Researcher: How does a nanobody grip a surface where greasy helical side chains lie among positively charged lysines and arginine? The target is a group II intron maturase-specific domain-containing protein from Gammaproteobacteria.

The target sequence is: MTRRNIYVRSRKAGEHLLNDLSDYLERGLKLSINKKKSAVARPWERKFLGYSVTWHKSVRLKIASSSISRLKEKIRNLTTGHCSKSVKRVIDELTPVLRGWISYFRYTAVKGVLEELDSWINRKLRCLLWRQWKRPYTRAKKLMAAGLPEQRAWSSACNQRGAWWNAGSSHMNQAIKVSLLRKAGLLSLLEQHRQFQR

The starting nanobody is: QVQLQESGGGLVQAGGSLRLSCAASGSLSDFMSLGWYRQAPGKQRELVAVIIFDSINYADSVKGRFTISRDNAKNTVYLQMDSLRPEDTAVYYCNADGGVGDESEYWGQGTQVTVSS

Computed backbone of the complex, before any changes:
């Protein structure tokens, strides 16, 4: 659903949805809402631009798909192609983008997308490394430096699969662990969101 | 261009200790990885120890005996070598990788370590 408005079939259904949303905002997010005027709808629209709602079990905020797509496009621009920037510099450039984004979307109640984005970002960085290691010799050497046995490093370096395939493979996940990327300064969207909930 | 200068090599008796230093002309924080390799006569250059970001890996043959560390204020990488054995005899090379593939990899000139029995 790419629209920011809630579509309802009757006025009574619309009023029920507004009450549920107001309760969620007041109870869960500690916001003051003036229900006597349209002010509830207007302040909500401005404060939560780029959010959406889910009606699965109760009214909950989630991040709109368009907001996720815009973040992904930003990350692609920083990580795709024959980037001449080091992975460390790419991580440093990603950090303020990710921090600002998750700070703005801290009110999301739906967290699964944060795990998916973290995993996708990790794979993008592994993909960048694989592309920067242009030759099989370099790929094998870097895999061995990261702790892979020589035979496995050479088998993986010479598999003739593309960079995205290799970025998701066991040899790259083992060589470039999530913990390594965190030590390099890569922000976790899920972990940052958890910190905001404390 | 980054320059790496090793020092601290020499002759030492088996069981002894030696500390290698590698001074870099640039900031160590700019590198993806910093490490030590060694090459014995007639053998291929092999990894000894590496820091990849803040994660450390050692070759199995040196685990528990060698310690890699760095001092960012001095732009220096260290290799503390304890319980040295004759098979540790080699030229030791400092290595730094800026993380943009082969073009950003730098090597020092090497320093000789000789362990007598």
């Amino acid at each position: 659903m790419t629209r920011r408005n809630i579509y309802v079939r009757s006025r009574k259904a619309g009023e029920h949805l507004l009450n549920d949303l107001s309760d969620y905002l007041e109870r869960g997010l500690k916001l003051s809402i003036n229900k006597k005027k349209s002010a509830v709808a207007r302040p909500w629209e401005r404060k939560f631009l780029g959010y959406s709602v889910t009606w699965h079990k109760s009214v909950r905020l989630k991040i709109a798909s368009s907001s996720i797509s815009r973040l992904k496009e930003k990350i692609r621009n920083l990580t795709t192609g024959h980037c001449s920037k080091s992975v460390k510099r790419v991580i440093d450039e990603l950090t303020p983008v990710l921090r600002g984004w998750i700070s703005y979307f801290r009110y999301t109640a739906v967290k699964g997308v944060l795990e998916e984005l973290d995993s996708w970002i990790n794979r993008k960085l592994r993909c960048l490394l694989w592309r920067q290691w242009k030759r099989p010799y370099t790929r094998a050497k870097k895999l061995m430096a990261a702790g892979l046995p020589e035979q496995r490093a050479w088998s993986s370096a010479c598999n003739q699969r593309g960079a995205w395939w290799n970025a998701g493979s066991s040899h790259m996940n083992q060589a470039i662990k999530v913990s390594l990327l965190r030590k390099a300064g890569l922000l976790s969207l899920l972990e940052q969101h958890r910190q905001f909930q404390r | 261009q980054v320059q790496l200068q090793e020092s601290g090599g020499g002759l030492v008796q088996a069981g002894g200790s030696l500390r290698l230093s590698c001074a870099a002309s640039g900031s160590l924080s700019d590198f993806m990885s910093l490490g030590w390799y060694r090459q014995a006569p007639g053998k291929q250059r092999e990894l000894v120890a590496v820091i990849i970001f803040d994660s450390i890996n050692y070759a199995d043959s040196v685990k528990g005996r060698f310690t890699i560390s760095r001092d960012n204020a001095k732009n220096t990488v260290y290799l503390q070598m304890d319980s040295l054995r004759p098979e540790d005899t080699a030229v030791y090379y400092c290595n730094a990788d800026g993380g943009v593939g082969d073009e950003s990899e730098y090597w020092g000139q090497g320093t000789q370590v000789t362990v007598s029995s």

Modeller: It has to cover the nonpolar surface while leaving the charges with partners or water. All structures and outcomes here are computed, so a prediction, not an assay, decides each comparison. Numbering runs sequentially along each chain. Mutations are always in the binder, and each design is compared with the parent sequence, meaning the best so far.

Researcher: What is your best estimate of whether p.Val100Asn strengthens, weakens or preserves binding?

Modeller: Weakens, by this estimate, so the starting sequence stays. In CDR3, valine rests against target Lys85 and Ser86. Asparagine touches target Ser84 and Ser86 and hydrogen-bonds to the Ser84 backbone. In this setting, that bond may not repay the cost of stripping water from an amide.

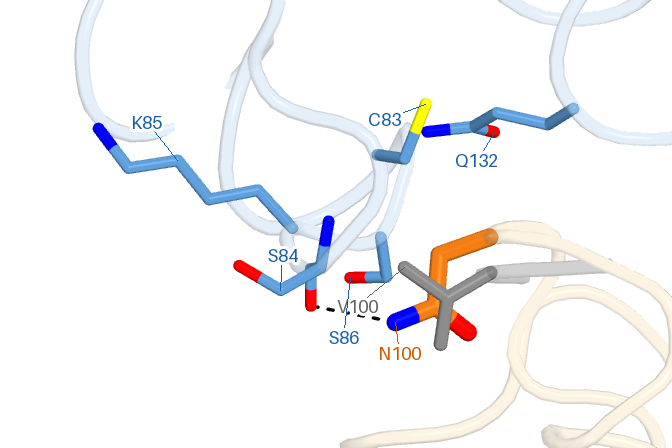
Close-up of p.Val100Asn, with the old side chain gray, the new one orange, and target residues including Ser84, Lys85 and Ser86 blue. In every panel, a dashed line is a polar contact in that particular model; some don't hold up in repeat predictions, and the text doesn't count them.

Researcher: Comment on whether p.Ile52Phe favours or disfavours binding.

Modeller: It favours predicted binding and enters the parent sequence. This CDR2 isoleucine contacts target Ala146 and Leu180; phenylalanine keeps both and adds Ala145 and Ile176, probably filling the hydrophobic patch more fully. Elsewhere, binder Tyr37 and Asn95 pick up target Lys141, while binder Val100 leaves target Lys85.

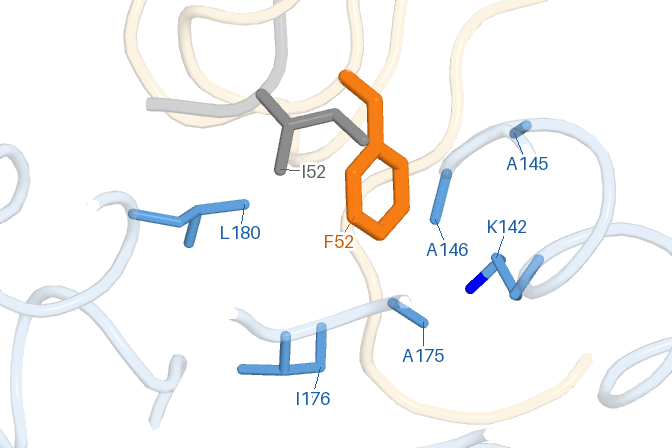
The p.Ile52Phe site with target Ala145, Ala146, Ile176 and Leu180.

Researcher: Is p.Gly99Asp likely to make the binder stickier?

Modeller: Yes, it is predicted to be stickier, and it is carried forward. The CDR3 glycine only grazes target Gln132, Trp133 and Lys142, whereas aspartate settles against Ser86. Binder Met32 gains target Trp133 and binder Asp102 bonds to the target Lys134 backbone, though binder Gly101 loses a backbone hydrogen bond to target Gln132. Replacing flexible glycine may encourage a better-fitting loop shape.

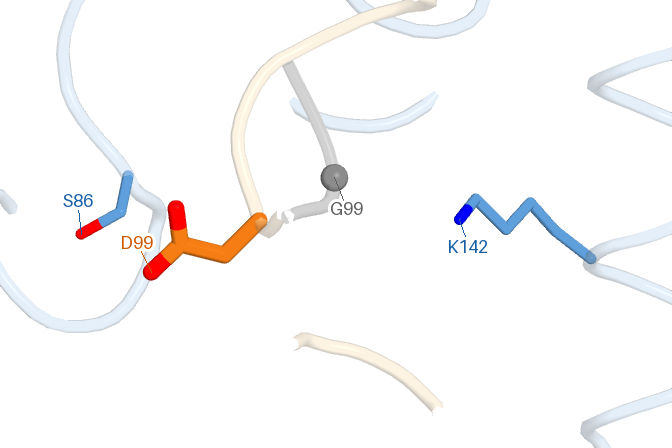
The p.Gly99Asp site with target Ser86 and Lys142.

Researcher: Where does the design with p.Asp54Trp and p.Glu105Leu land relative to the parent sequence?

Modeller: Below it in the prediction, so neither is kept. In CDR2, aspartate hardly reaches target Lys183, while tryptophan meets Lys88, Lys183 and Ala184. In CDR3, leucine still touches target Tyr137 but gives up glutamate's hydrogen bond to it and salt bridge to target Lys141. Those losses could outweigh the added packing, but the two effects cannot be separated.

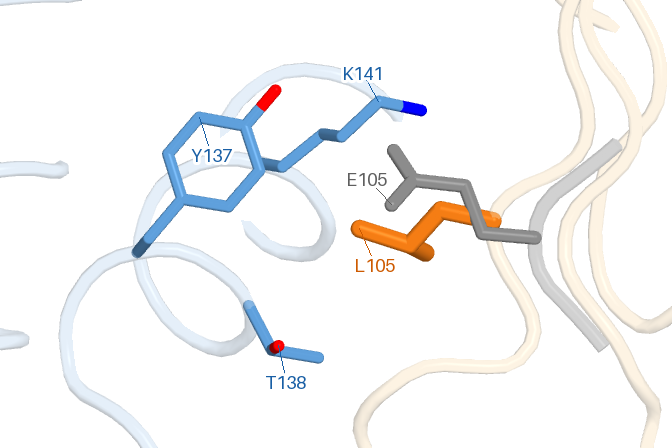
The p.Glu105Leu site with target Tyr137, Thr138 and Lys141.

Researcher: Would you estimate that p.Met32Phe with p.Val100Asn strengthens, weakens or preserves binding?

Modeller: Weakens it greatly, by this estimate. In CDR1, methionine lies against target Trp133 and Lys142; phenylalanine keeps Trp133 but exchanges Lys142 for Val87 and Leu129. Meanwhile, valine's contact with target Ser84, Lys85 and Ser86 shrinks to asparagine brushing Ser84. This pair alone cannot apportion the loss.

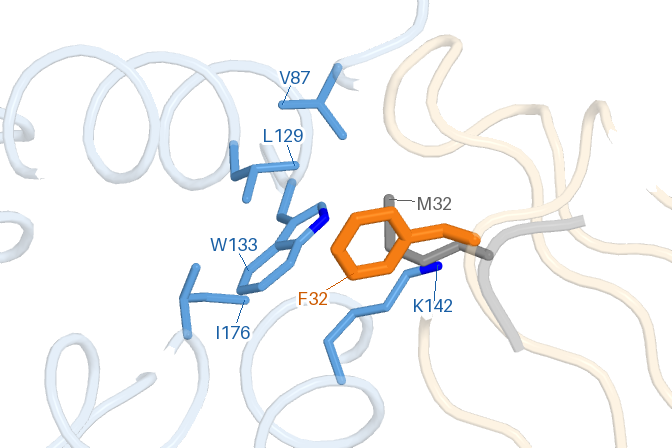
The p.Met32Phe site with target Val87, Leu129, Trp133 and Lys142.

Researcher: Does p.Met32Phe with p.Ser55Met favour or disfavour binding?

Modeller: It disfavours binding, as modelled. Phenylalanine again trades target Lys142 for Val87 and Leu129. In CDR2, serine has no stable partner, and its methionine replacement reaches target Leu180. The added hydrophobic contacts do not explain the decline.

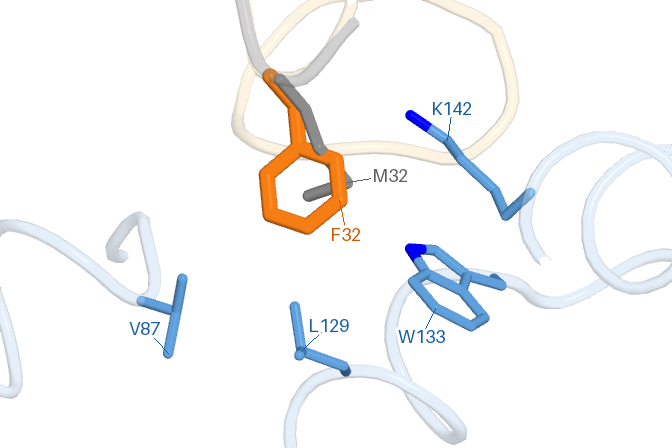
A view of p.Met32Phe beside target Val87, Leu129, Trp133 and Lys142.

Researcher: Are p.Phe52Tyr and p.Asp99Asn together likely to make the binder stickier?

Modeller: No, it is predicted to be far less sticky. Tyrosine keeps target Ala145 and Ala146 and bonds to the Ala175 backbone, but loses phenylalanine's contacts with Trp133, Lys142, Ile176 and Leu180. Asparagine lacks aspartate's contact with target Ser86. The nanobody shifts, and its Phe53 and Val100 also lose contacts. Either mutation could contribute.

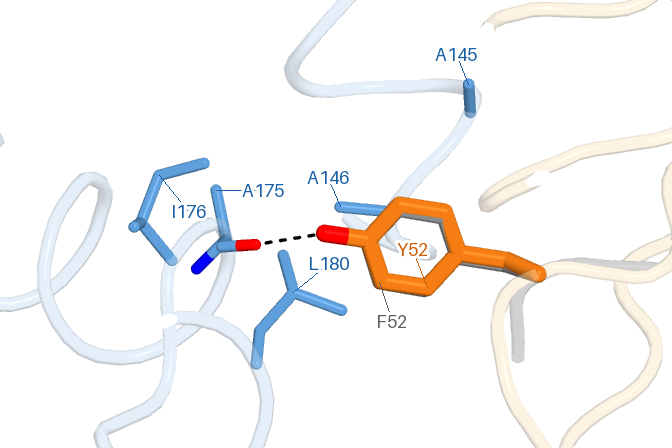
The p.Phe52Tyr site with target Ala145, Ala146 and Ala175, the old binder laid onto the new pose.

Researcher: Where does the design with p.Asp97Ile and p.Gly98Ser land?

Modeller: Far below the parent sequence, by prediction. In CDR3, Asp97 forms salt bridges with target Lys141 and Lys142, and binder Gly98 skims the latter. The mutated nanobody cannot be placed reliably, so its contacts are unknown. Lost charge pairing is plausible, but so is an altered loop.

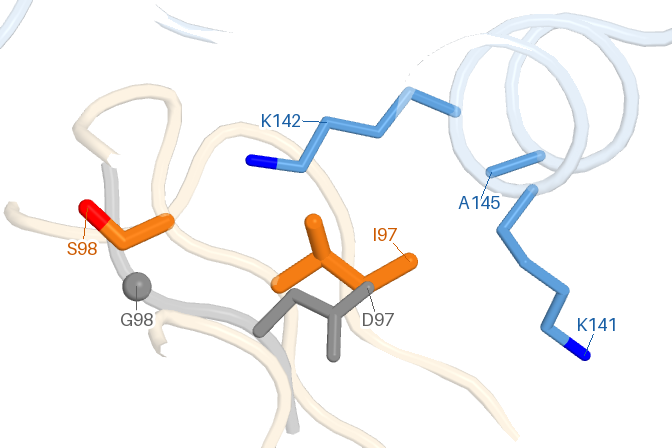
The p.Asp97Ile and p.Gly98Ser sites with target Lys141, Lys142 and Ala145.

Researcher: What is your estimate for p.Met32Phe alone: stronger, weaker or preserved binding?

Modeller: Weaker, by this estimate. Methionine's contacts with target Trp133 and Lys142 give way to phenylalanine against Leu129, while binder Phe53 gains target Ala184. A bulky, rigid ring probably fits this space less comfortably than a flexible chain.

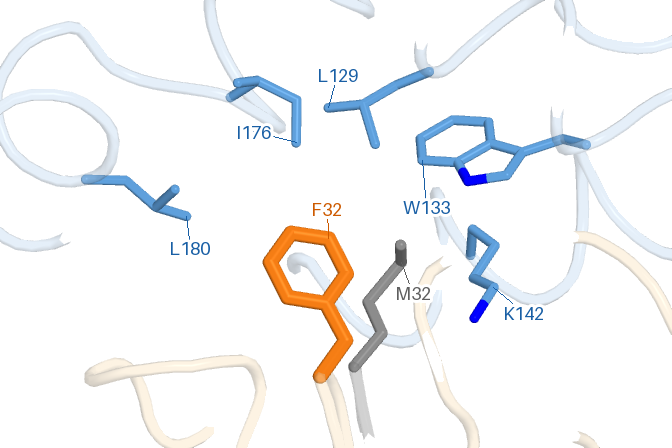
The p.Met32Phe site with target Leu129, Trp133 and Lys142.

Researcher: Comment on whether p.Asp97Val favours or disfavours binding.

Modeller: It strongly disfavours predicted binding. Valine cannot make aspartate's salt bridges to target Lys141 and Lys142, and again no trustworthy arrangement emerges. With binder Gly98 untouched, replacing the aspartate is enough for a large loss, suggesting that these lysines need a negative partner.

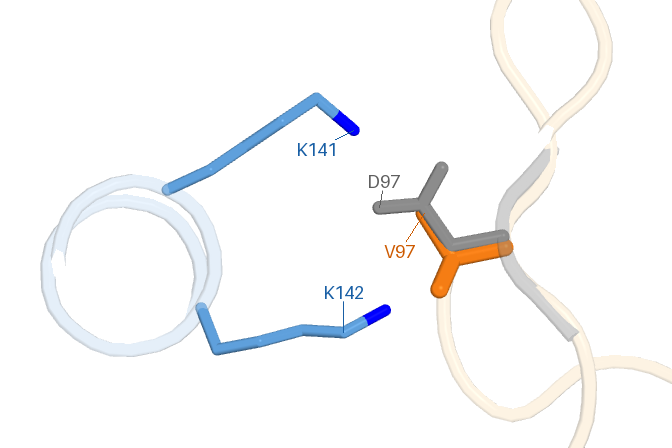
The p.Asp97Val site with target Lys141 and Lys142, the variant laid onto the earlier design's pose.

Researcher: Is p.Val100Asn alone likely to make the current parent sequence stickier?

Modeller: No, predicted binding is about unchanged, and valine stays. Asparagine leaves target Ser84, Lys85 and Ser86 for faint contact with Gln132 and Lys134. Binder Gly98 and Asp99 gain hydrogen bonds, perhaps offsetting contacts lost by binder Asp102. The same mutation sets the starting design back, so its effect depends on the surrounding sequence.

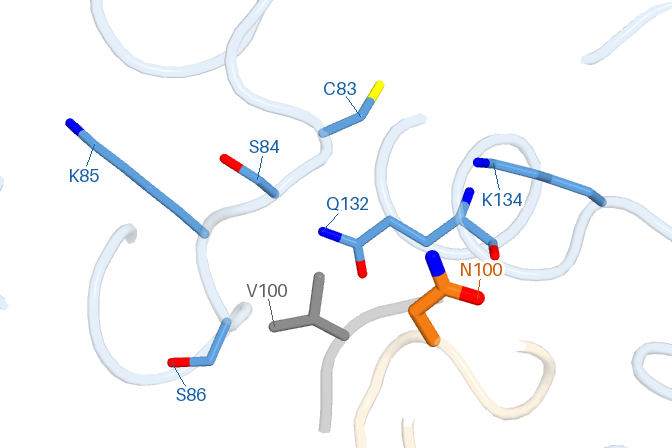
The p.Val100Asn site with target Ser84, Lys85, Ser86, Gln132 and Lys134.

Researcher: Where does p.Ser55Met alone land relative to the parent sequence?

Modeller: On par, as computed, and it is not adopted. Methionine reaches target Leu180 where serine has no lasting contact, but immobilising a long side chain may cancel that gain. This points to p.Met32Phe as the liability in their earlier pairing.

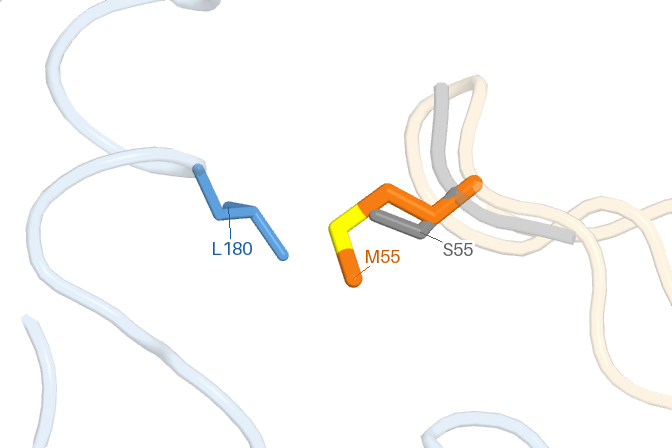
The p.Ser55Met site with target Leu180.

Researcher: Could you estimate whether p.Asp54Glu strengthens, weakens or preserves binding?

Modeller: Preserves it, by this estimate, and aspartate stays. Both acids only brush target Lys183, so the longer side chain keeps the charge without establishing a salt bridge.

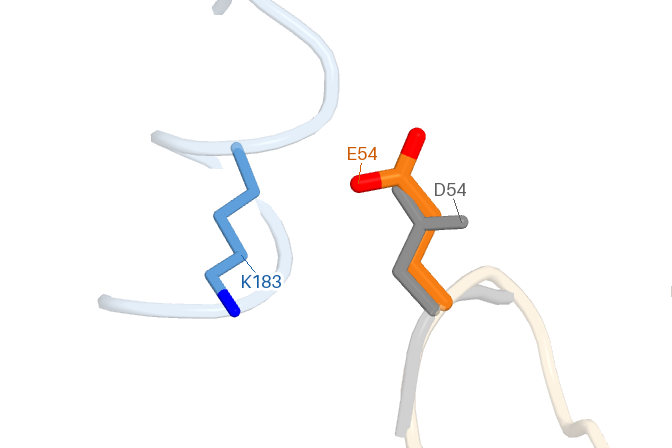
The p.Asp54Glu site with target Lys183.

Researcher: Does p.Met32Ala favour or disfavour binding?

Modeller: It does neither in the prediction, so methionine remains. Alanine gives up the packing against target Trp133 and scarcely reaches Lys142. Those contacts appear dispensable, which suggests that phenylalanine's problem here is its bulk or shape.

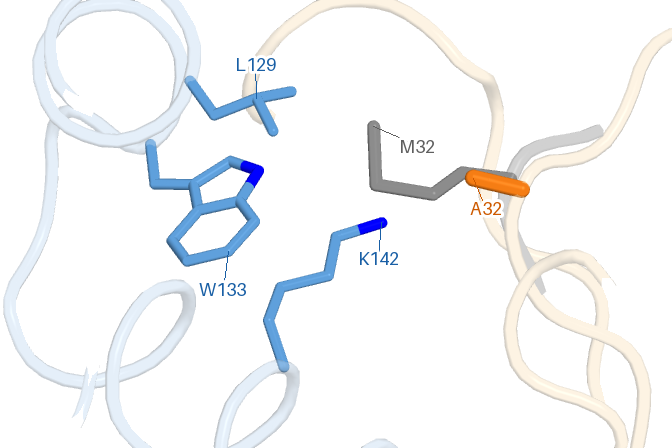
The p.Met32Ala site with target Leu129, Trp133 and Lys142.

Researcher: Is p.Asp102Arg likely to make the binder stickier?

Modeller: No, it is expected to be less sticky. This CDR3 aspartate forms a salt bridge with target Arg135 and hydrogen-bonds to Thr138 and the backbones of Lys134 and Arg135. Arginine holds no consistent contact, probably because it brings positive charge and hydrogen-bond donors to a spot suited to a negative acceptor.

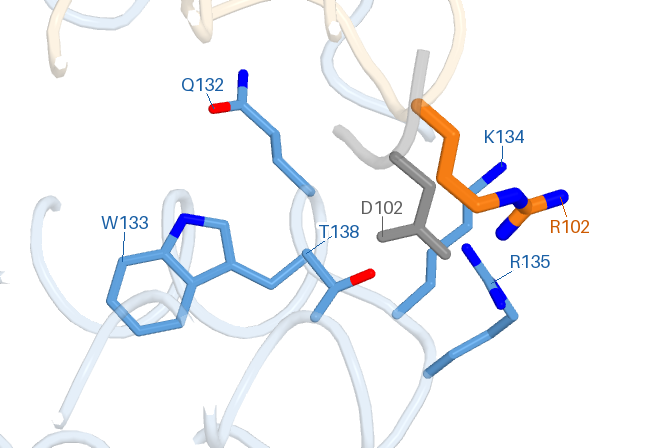
The p.Asp102Arg site with target Lys134, Arg135 and Thr138.

Researcher: Where does p.Phe52Tyr land on its own?

Modeller: Below the parent sequence, as modelled. Tyrosine bonds to the target Ala175 backbone and retains Ala145, Ala146 and Leu180, but loses Trp133, Lys142 and Ile176. The nanobody shifts again, rearranging the contacts of its Met32 and Phe53. Accommodating the hydroxyl seems to pull the ring from its hydrophobic seat.

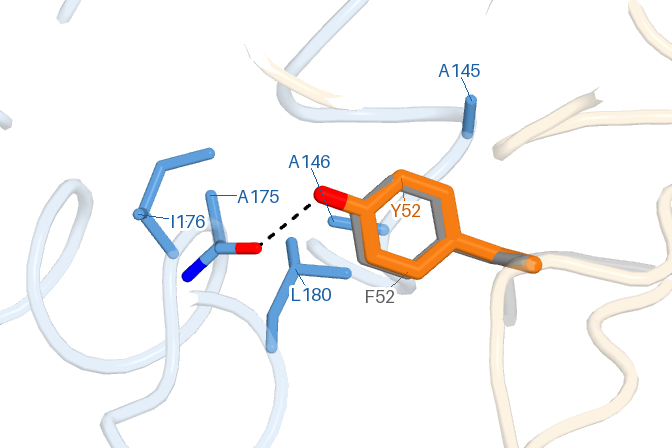
The p.Phe52Tyr site with target Ala175, Ile176 and Leu180, the old binder laid onto the new pose.

Researcher: What is your best estimate of whether p.Asp54Gly with p.Val100Asn strengthens, weakens or preserves binding?

Modeller: Strengthens, by this estimate, and both are kept. Glycine, like aspartate, only grazes target Lys183, and asparagine trades valine's packing on target Ser84, Lys85 and Ser86 for light contact with Ser84 and Gln132. Elsewhere, binder Met32, Leu47 and Phe53 gain target Leu129, Ala145 and Ile176, respectively, while binder Phe52 loses target Leu180 and binder Asp102 loses its bonds to the target backbone. Since p.Val100Asn alone is neutral in this parent sequence, glycine appears to make the difference, alone or in cooperation, perhaps by letting CDR2 resettle.

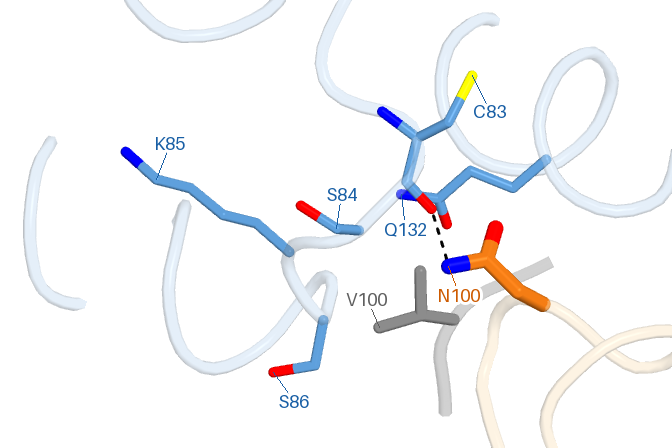
The p.Val100Asn site with target Ser84, Lys85, Ser86 and Gln132.

Researcher: Which design is best overall?

Modeller: The one carrying p.Ile52Phe, p.Asp54Gly, p.Gly99Asp and p.Val100Asn. It is predicted to be far better than the start, with a confidently modelled interface.

Its sequence is: QVQLQESGGGLVQAGGSLRLSCAASGSLSDFMSLGWYRQAPGKQRELVAVIFFGSINYADSVKGRFTISRDNAKNTVYLQMDSLRPEDTAVYYCNADGDNGDESEYWGQGTQVTVSS

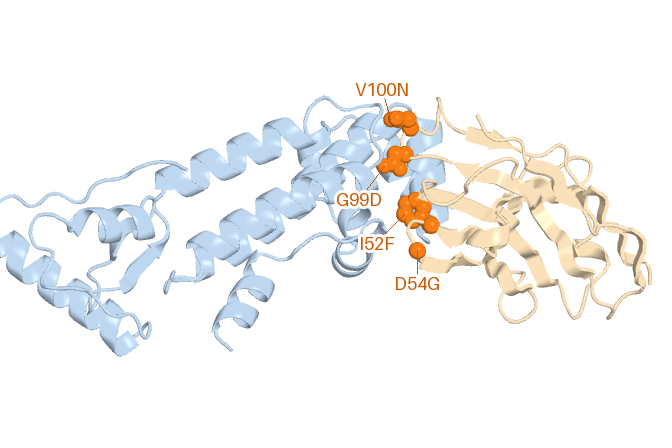
The whole final complex, with the target pale blue, the binder pale orange and side chains that differ from the start as orange spheres.

Researcher: What does this target want from a binder?

Modeller: The predictions favour acidic CDR3 side chains facing the target's positive charges: binder Asp97 against target Lys141 and Lys142, and binder Asp102 against target Arg135 and Thr138. Binder Glu105 also pairs with target Lys141, though its contribution is not isolated. Aspartate is preferred to glycine at binder position 99, beside target Ser86.

They also favour nonpolar rings in CDR2. Binder Phe52 covers target Ala145, Ala146 and Ile176, while binder Phe53, never varied, lies against a patch including target Val87, Leu180 and Ala184. Glycine at binder position 54 works alongside Asn100, whose effect depends on context.

In the binder, the predictions argue against hydrophobic replacements at 97, a positive charge at 102, a hydroxyl on the ring at 52, and phenylalanine at 32, where methionine or alanine suffices. Extra contacts alone do not reliably improve predicted binding.